Mutations at the interface of a nanobody designed against an S4 domain protein

Target, an RNA-binding S4 domain-containing protein from Actinomycetota: MTSEPVIEVPIHDDAIRLGQLLKLSGVVEDGAEARELIQTGRVSVDGEVETRRAHQVAPGSRVELPGVVLTVVHAGTES

Starting binder, a 113-residue nanobody (VHH): QVQLVESGGGLVQPGRSLRLSCAASGYLVSVNTRAWYRQAPGKQRELVASISLYGGTKYADSVKGRFTISRDNGKNTVYLQMNSLKPEDTAVYYCNVKYSPYWGQGTQVTVSS

Here is the predicted structure of the unmutated complex.
């Protein structure tokens, strides 16, 4: 049963490092907390546990953490 | 829309305690890092404490060991327990969703005999 909040995280590039995604989402205090969550196996990307903070995440991916789900979306750059 | 409402401020004597509350309502702020800032007359607004969803905290050096930030995620509320208050702690205290433009209106804390 999932009732966890879902946050859409817009990114300007084609991908973002997982550690930076967690920081950008506003749910962690800093990069050290992001690294701790990732390296201890608390974060899944598209259903698979990911322990590397430099793992690239693209728009369309679903990232799960304790208590929250992040969905990565493209911010849309029109120029 | 996001609304932040601070409460718990007041006038207290030095050495006493106060507990501030910040209740939030609106879209999806229950999981964001929350912060308390303060602004004393003639000074710039400064970070006092912040707390993440996972309990990670930061404190200004001037309040370490005296103030404690906590959160109740079920109530979407953050607290600032302020012990051993000093006249230098006199300020308007604001809560904030960190890295966002969402601020409360502030609550006055005055520490004076």
């Amino acid at each position: 049963m999932t009732s966890e909040p879902v946050i859409e995280v817009p990114i300007h590039d084609d991908a973002i490092r997982l550690g930076q995604l967690l920081k950008l989402s506003g749910v962690v205090e800093d990069g050290a907390e992001a690294r701790e969550l990732i390296q201890t196996g608390r974060v899944s990307v598209d259903g698979e546990v990911e322990t590397r903070r430099a793992h690239q995440v693209a728009p369309g991916s679903r990232v799960e953490l304790p208590g929250v789900v992040l969905t990565v979306v493209h911010a849309g750059t029109e120029s | 829309q996001v609304q932040l409402v601070e409460s718990g401020g007041g006038l207290v004597q030095p050495g006493r305690s106060l507990r501030l509350s910040c209740a939030a309502s609106g879209y999806l702020v229950s999981v964001n890092t929350r912060a308390w800032y303060r602004q004393a007359p003639g000074k710039q607004r400064e970070l006092v404490a912040s707390i993440s969803l996972y309990g990670g905290t930061k404190y200004a050096d001037s309040v370490k060991g005296r103030f404690t930030i906590s959160r109740d995620n079920g109530k979407n509320t953050v607290y600032l327990q302020m012990n051993s208050l000093k006249p230098e702690d006199t300020a308007v205290y604001y809560c904030n969703v960190k890295y966002s433009p969402y601020w409360g209106q502030g609550t006055q804390v005055t520490v004076s005999s």

The target site has a largely nonpolar part, including P5, I7, V27, V28, L37 and P66, and an acidic part formed by E29, D30 and E33. The loop from G26 to D30 spans both and offers backbone groups for hydrogen bonding. Numbering is sequential along each chain and follows no antibody scheme.

In the starting design, CDR1 meets target P5 and the loop backbone, CDR2 covers the acidic residues and nearby nonpolar surface, and CDR3 reaches target E29. Each new design is made from, and compared with, the best one so far, called the parent. All structures are computed, so every effect on binding is a prediction and not a measurement.

The design carrying N32->L and S52->N is predicted to bind far more loosely than the parent. In the parent, binder N32 only grazes target S25 and G26, while binder S52 lies against V28 and E29 and hydrogen-bonds to E33. The variant cannot be placed reliably on the target, and the effects of its two mutations cannot be separated.

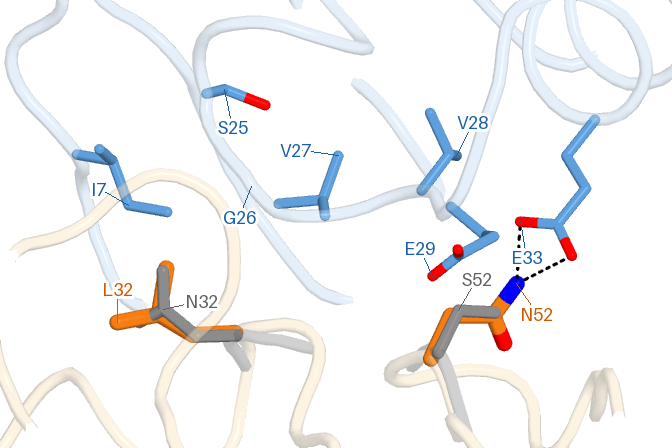
Binder S52->N and N32->L, with old side chains in gray, new ones in orange, and target residues, including S25, G26, E29 and E33, in blue. The close-ups each come from a single predicted structure, whose polar contacts are dashed; some don't hold up in repeat predictions, and the text doesn't count them.

The pair S52->G and Y54->E is classed as strongly affinity-reducing in the prediction. Binder Y54 rests on target V27, V28, E33, L37 and P66 and hydrogen-bonds to the P66 backbone. Glutamate trades that ring for a negative charge near E33, and glycine removes the S52 hydroxyl. Either could explain why no dependable binding mode emerges.

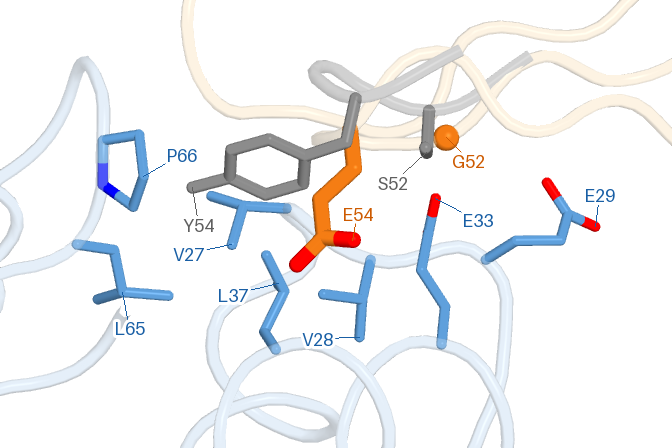
Binder Y54->E and S52->G, overlaid on the parent's pose beside target V27, V28, E33, L37 and P66.

Against the parent, the N32->K variant is predicted to bind more tightly. Where asparagine hardly reached the target, lysine lies along target I7 and G26 and hydrogen-bonds to the S25 backbone. Its length probably helps, supplying a hydrocarbon stem for packing and a polar tip. This design becomes the parent.

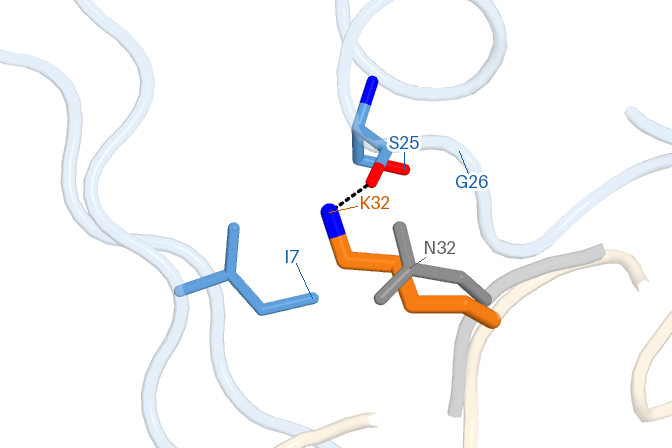
Binder N32->K with target I7, S25 and G26.

Introducing S50->T and G55->Y decreases the binder's predicted affinity. Threonine keeps the hydrogen bond to target E29, and tyrosine adds packing on target E33, E36 and L37, where glycine made almost no contact. Binder K58 also gains salt bridges. However, binder S52 comes away from target V28 and E29, and binder L53 loses a backbone hydrogen bond with V27, so a poorer fit along the loop may outweigh the gains.

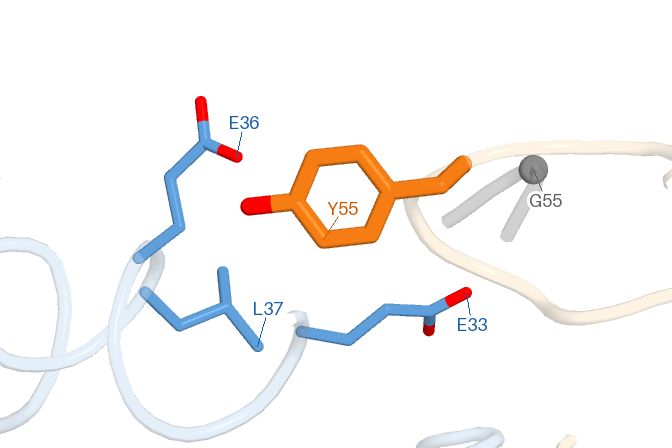
Binder G55->Y with target E33, E36 and L37.

With Y54->K alone, binding is expected to be much looser than the parent's. The variant has no well-defined position on the target. A positive charge might seem suited to target E33, but most partners of binder Y54 are nonpolar, and lysine presumably cannot replace a broad ring across target V27, V28, L37 and P66.

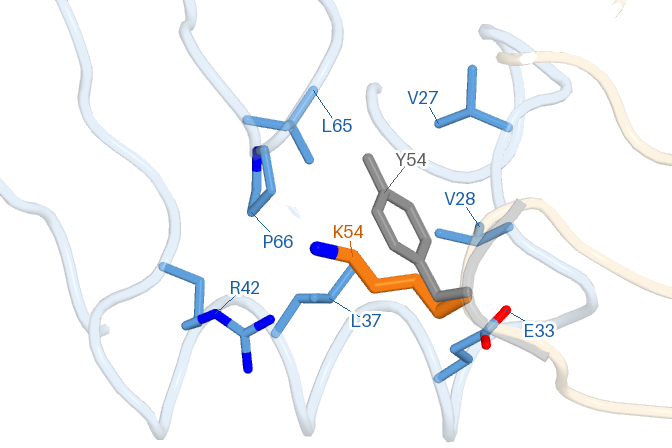
Binder Y54->K, overlaid on the parent's pose among target V27, V28, E33, L37 and P66.

The mutant with K32->H and T33->Q is computed to be strongly affinity-reducing. Histidine still touches target I7 but gives up the lysine's contacts with G26 and S25. Glutamine keeps most of the threonine's hydrogen bonding to the loop and adds packing on target V28, though it loses the side-chain bond to G26. Binder Y54 also leaves target E33. Either mutation could be responsible.

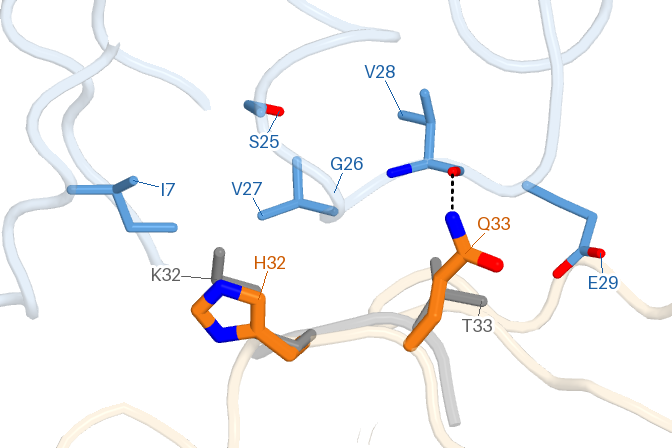
Binder T33->Q and K32->H with target I7 and S25 through E29.

Compared with the parent, the variant with K32->Q and S50->K is predicted to bind more weakly. Binder K50 forms a salt bridge with target E29 in place of the serine's hydrogen bond, but Q32 only brushes target I7, S25 and G26, and binder Y54 loses its packing on E33. The new charge pair apparently does not make up for these losses.

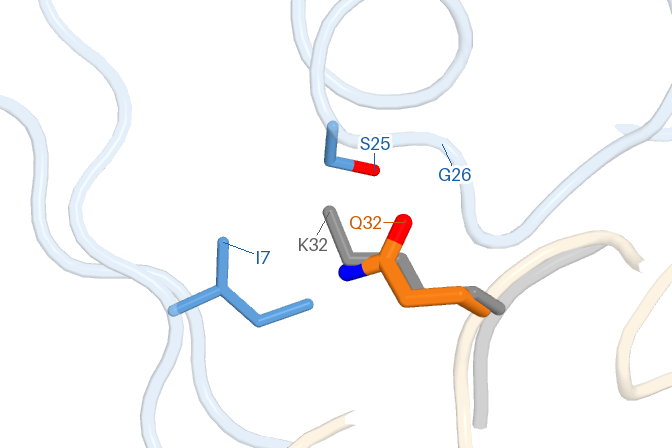
Binder K32->Q with target I7, S25 and G26.

Introducing L28->G and T33->V increases predicted affinity. Glycine gives up most of the leucine's contact with target P5 and I7. Valine, similar in shape to threonine, keeps the backbone pairing with target G26 and replaces the hydroxyl's hydrogen bonds with packing on V28 and E29. The surrounding hydrogen bonds shift: the backbones of binder I51 and S52 now bond to target E29, and binder K98 to the V28 backbone, while binder K32 and L53 lose their bonds to S25 and V27. A better fit against the loop is plausible, although neither mutation is tested alone. Both are carried forward.

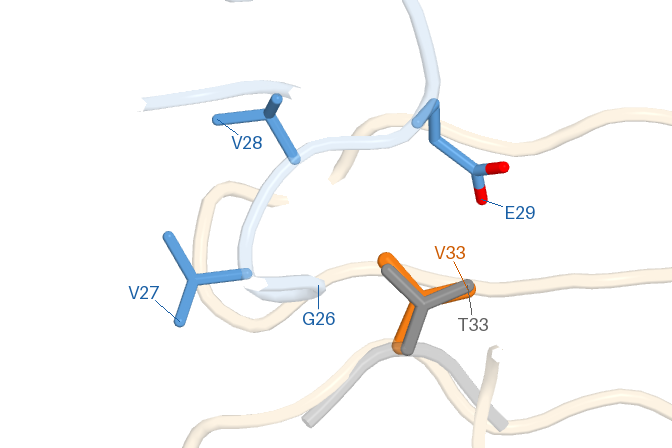
Binder T33->V with target G26, V27, V28 and E29.

The design with I51->T and K98->R is modelled as a tighter binder than the parent. Binder position 51 bonds to target E29 through its backbone both before and after. Arginine keeps the lysine's contacts with target G26 and the E29 backbone, drops the bond to V28, and adds a salt bridge to E29, while binder S52 loses its backbone bond to E29. The guanidinium group suits a carboxylate and may explain the gain, but T51 could also contribute. Both mutations enter the parent.

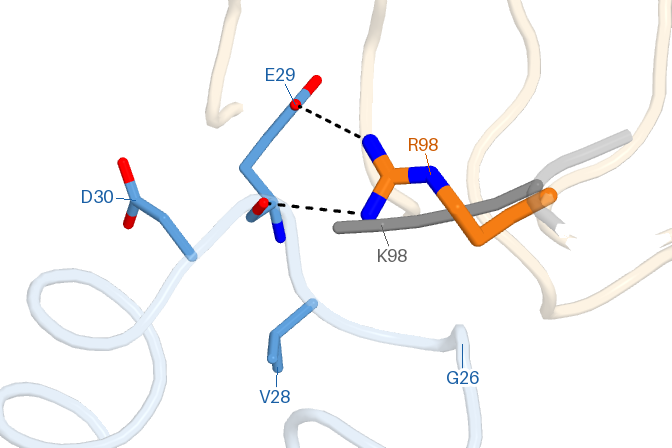
Binder K98->R with target G26, V28, E29 and D30.

The combination of T51->S and S52->I is predicted to be strongly affinity-reducing, and it yields no reliable complex. The backbone bond from binder position 51 to target E29 should be open to serine too. Isoleucine, however, puts a branched nonpolar group where binder S52 hydrogen-bonds to target E33, making it the likelier, though unproven, cause.

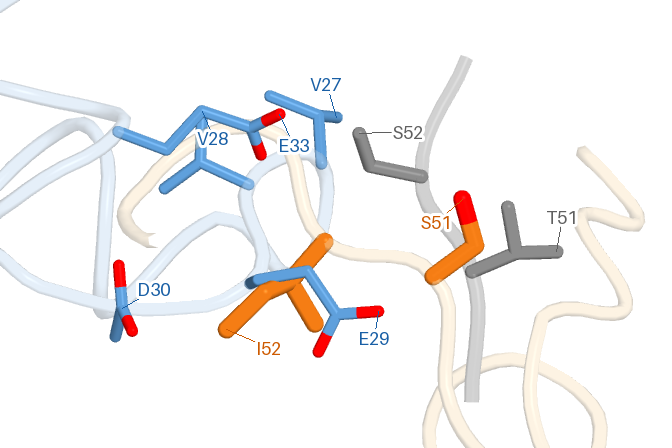
Binder S52->I and T51->S, overlaid on the parent's pose near target V28, E29, D30 and E33.

Relative to the parent, the variant with K32->L and S100->T is expected to bind far more weakly. Leucine meets target I7 and G26 as lysine does, and binder position 100 has no lasting contact in either form. Elsewhere, binder Y27 moves from target I7 to P5, binder V31 loses I7, and binder R98 loses G26. The mutated residues' own contacts do not explain the drop, which may be indirect.

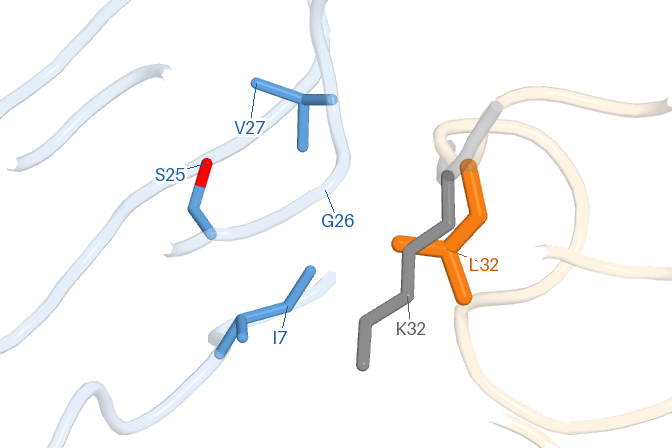
Binder K32->L with target I7, S25, G26 and V27.

Introducing Y27->W and S50->R sharply decreases computed affinity. Tryptophan covers target V6 and I7 but lacks the tyrosine's hydrogen bond to the E8 backbone. Arginine forms a salt bridge with target E29, yet binder V33 and T51 lose their contacts with that residue. A long side chain at position 50 may displace the existing partners of E29.

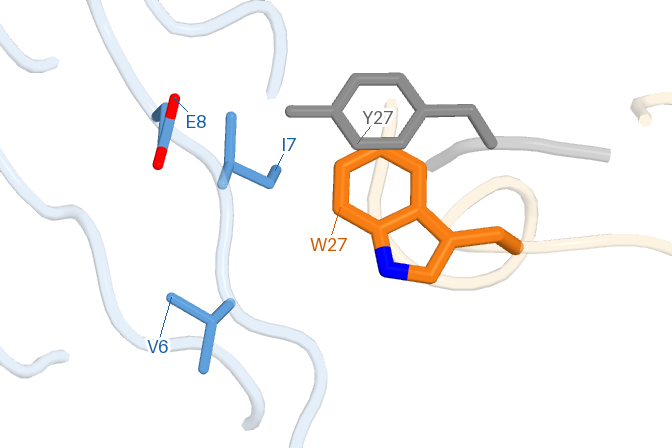
Binder Y27->W with target V6, I7 and E8.

With V33->P and Y99->R, the binder is predicted to be much looser than the parent. Proline has no backbone NH, and the valine's backbone bond with target G26 disappears, as does its packing on V28. Binder Y99 lies against target L24 and G26 and hydrogen-bonds to the K23 backbone, whereas arginine makes only glancing contact. Binder Y27, V31 and K32 all leave target I7, suggesting that CDR1 shifts.

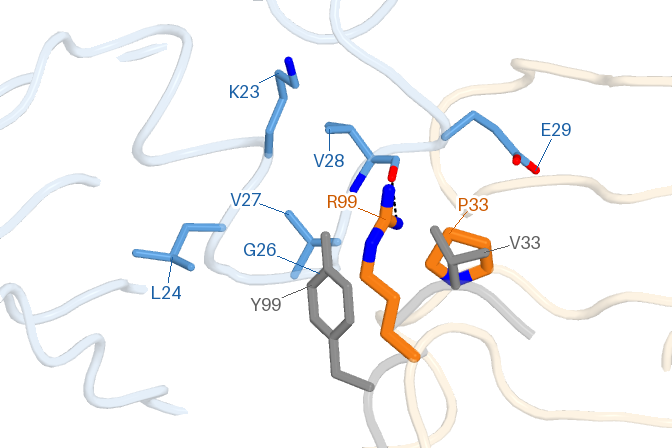
Binder V33->P and Y99->R with target K23, L24 and G26 through E29.

The single mutation K32->T is classed as strongly affinity-reducing by the modelling. Threonine still touches target G26 but no longer reaches I7, and neighboring binder V31 loses I7 as well. A short, branched side chain seems unable to hold this part of CDR1 against the target strand.

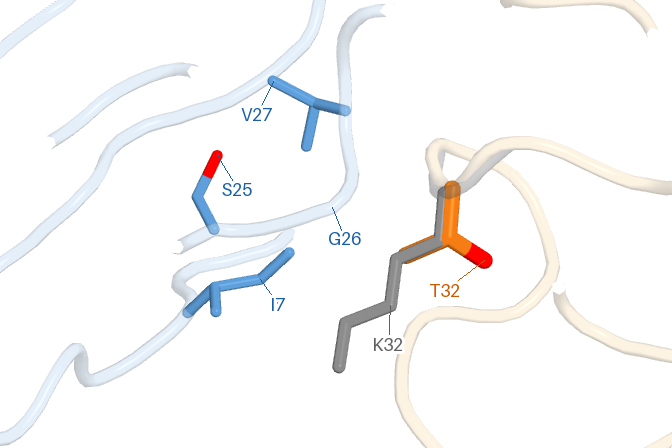
Binder K32->T with target I7, S25, G26 and V27.

Set against the parent, the variant with Y54->G and G56->P is predicted to bind far more weakly. No convincing bound arrangement is found. Glycine removes the ring that spans target V27, V28, E33, L37, L65 and P66, and proline cannot donate the backbone hydrogen bond that binder G56 makes to target E33. Both losses may matter.

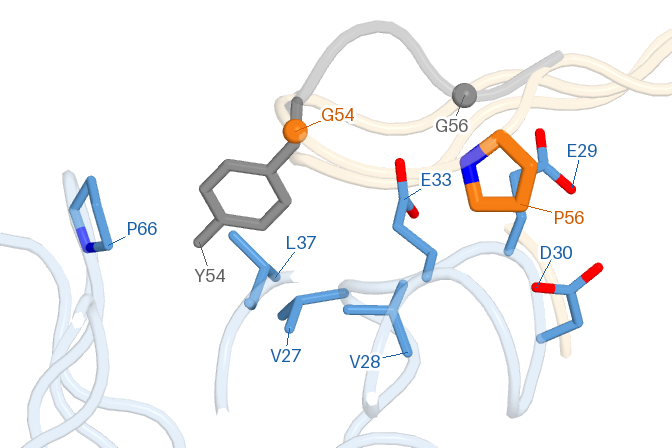
Binder Y54->G and G56->P, overlaid on the parent's pose beside target V27, V28, E33, L37 and P66.

Introducing T57->Q leaves predicted affinity about unchanged. Both side chains only skim target E29, which suggests that this binder position contributes little to the interface. The parent keeps T57.

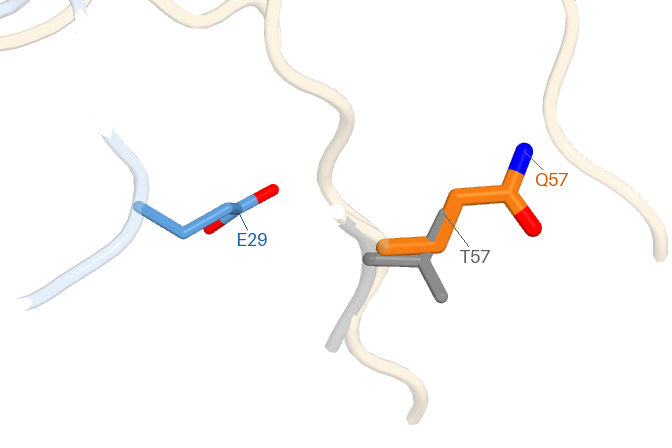
Binder T57->Q with target E29.

The design with V31->W and S50->G is expected to bind far more loosely than the parent, and its placement on the target is uncertain. Binder V31 fits among target P5, I7 and V68, where tryptophan may be too large, while glycine removes the hydrogen bond from binder S50 to target E29. The two effects are not separated.

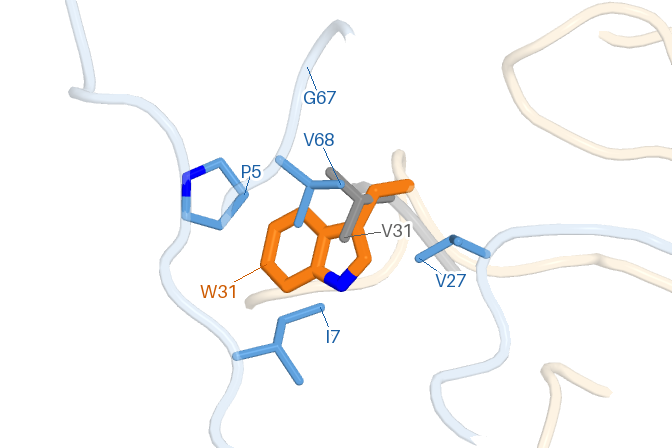
Binder V31->W with target P5, I7, V27, G67 and V68.

The best design overall carries L28->G, N32->K, T33->V, I51->T and K98->R. It is predicted to bind far better than the starting nanobody, and its interface is modelled with confidence.

Final sequence: QVQLVESGGGLVQPGRSLRLSCAASGYGVSVKVRAWYRQAPGKQRELVASTSLYGGTKYADSVKGRFTISRDNGKNTVYLQMNSLKPEDTAVYYCNVRYSPYWGQGTQVTVSS

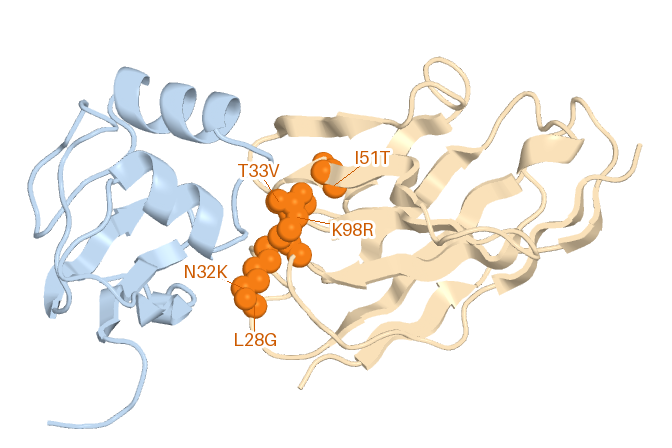
The whole final complex, with the target in pale blue, the binder in pale orange, and side chains that differ from the start as orange spheres.

On the nonpolar part of this target, the predictions favor an aromatic ring at binder position 54, where tyrosine covers the surface around target V27, L37 and P66. They also favor keeping CDR1 against target I7 through Y27, a compact V31 and a long, charged K32. Lysine there outperforms asparagine and threonine in direct comparisons. In CDR3, Y99 supplies both packing and a hydrogen bond at target K23 to G26.

Along the target loop and its acidic residues, the favored binder has a small side chain such as valine at position 33, with its backbone free to pair with target G26. Small residues at binder positions 50, 52 and 56 hydrogen-bond to target E29 and E33, joined by the backbone of position 51, while binder R98 and K58 pair with E29 and D30, respectively.

The predictions disfavor replacing Y54 with a charged residue and shortening K32. Designs with bulk at binder positions 31, 50 or 52, or proline at 33 or 56, also fare poorly, although that evidence comes from paired mutations. An added salt bridge or aromatic contact is not enough to raise predicted affinity in the designs where established contacts are lost alongside it.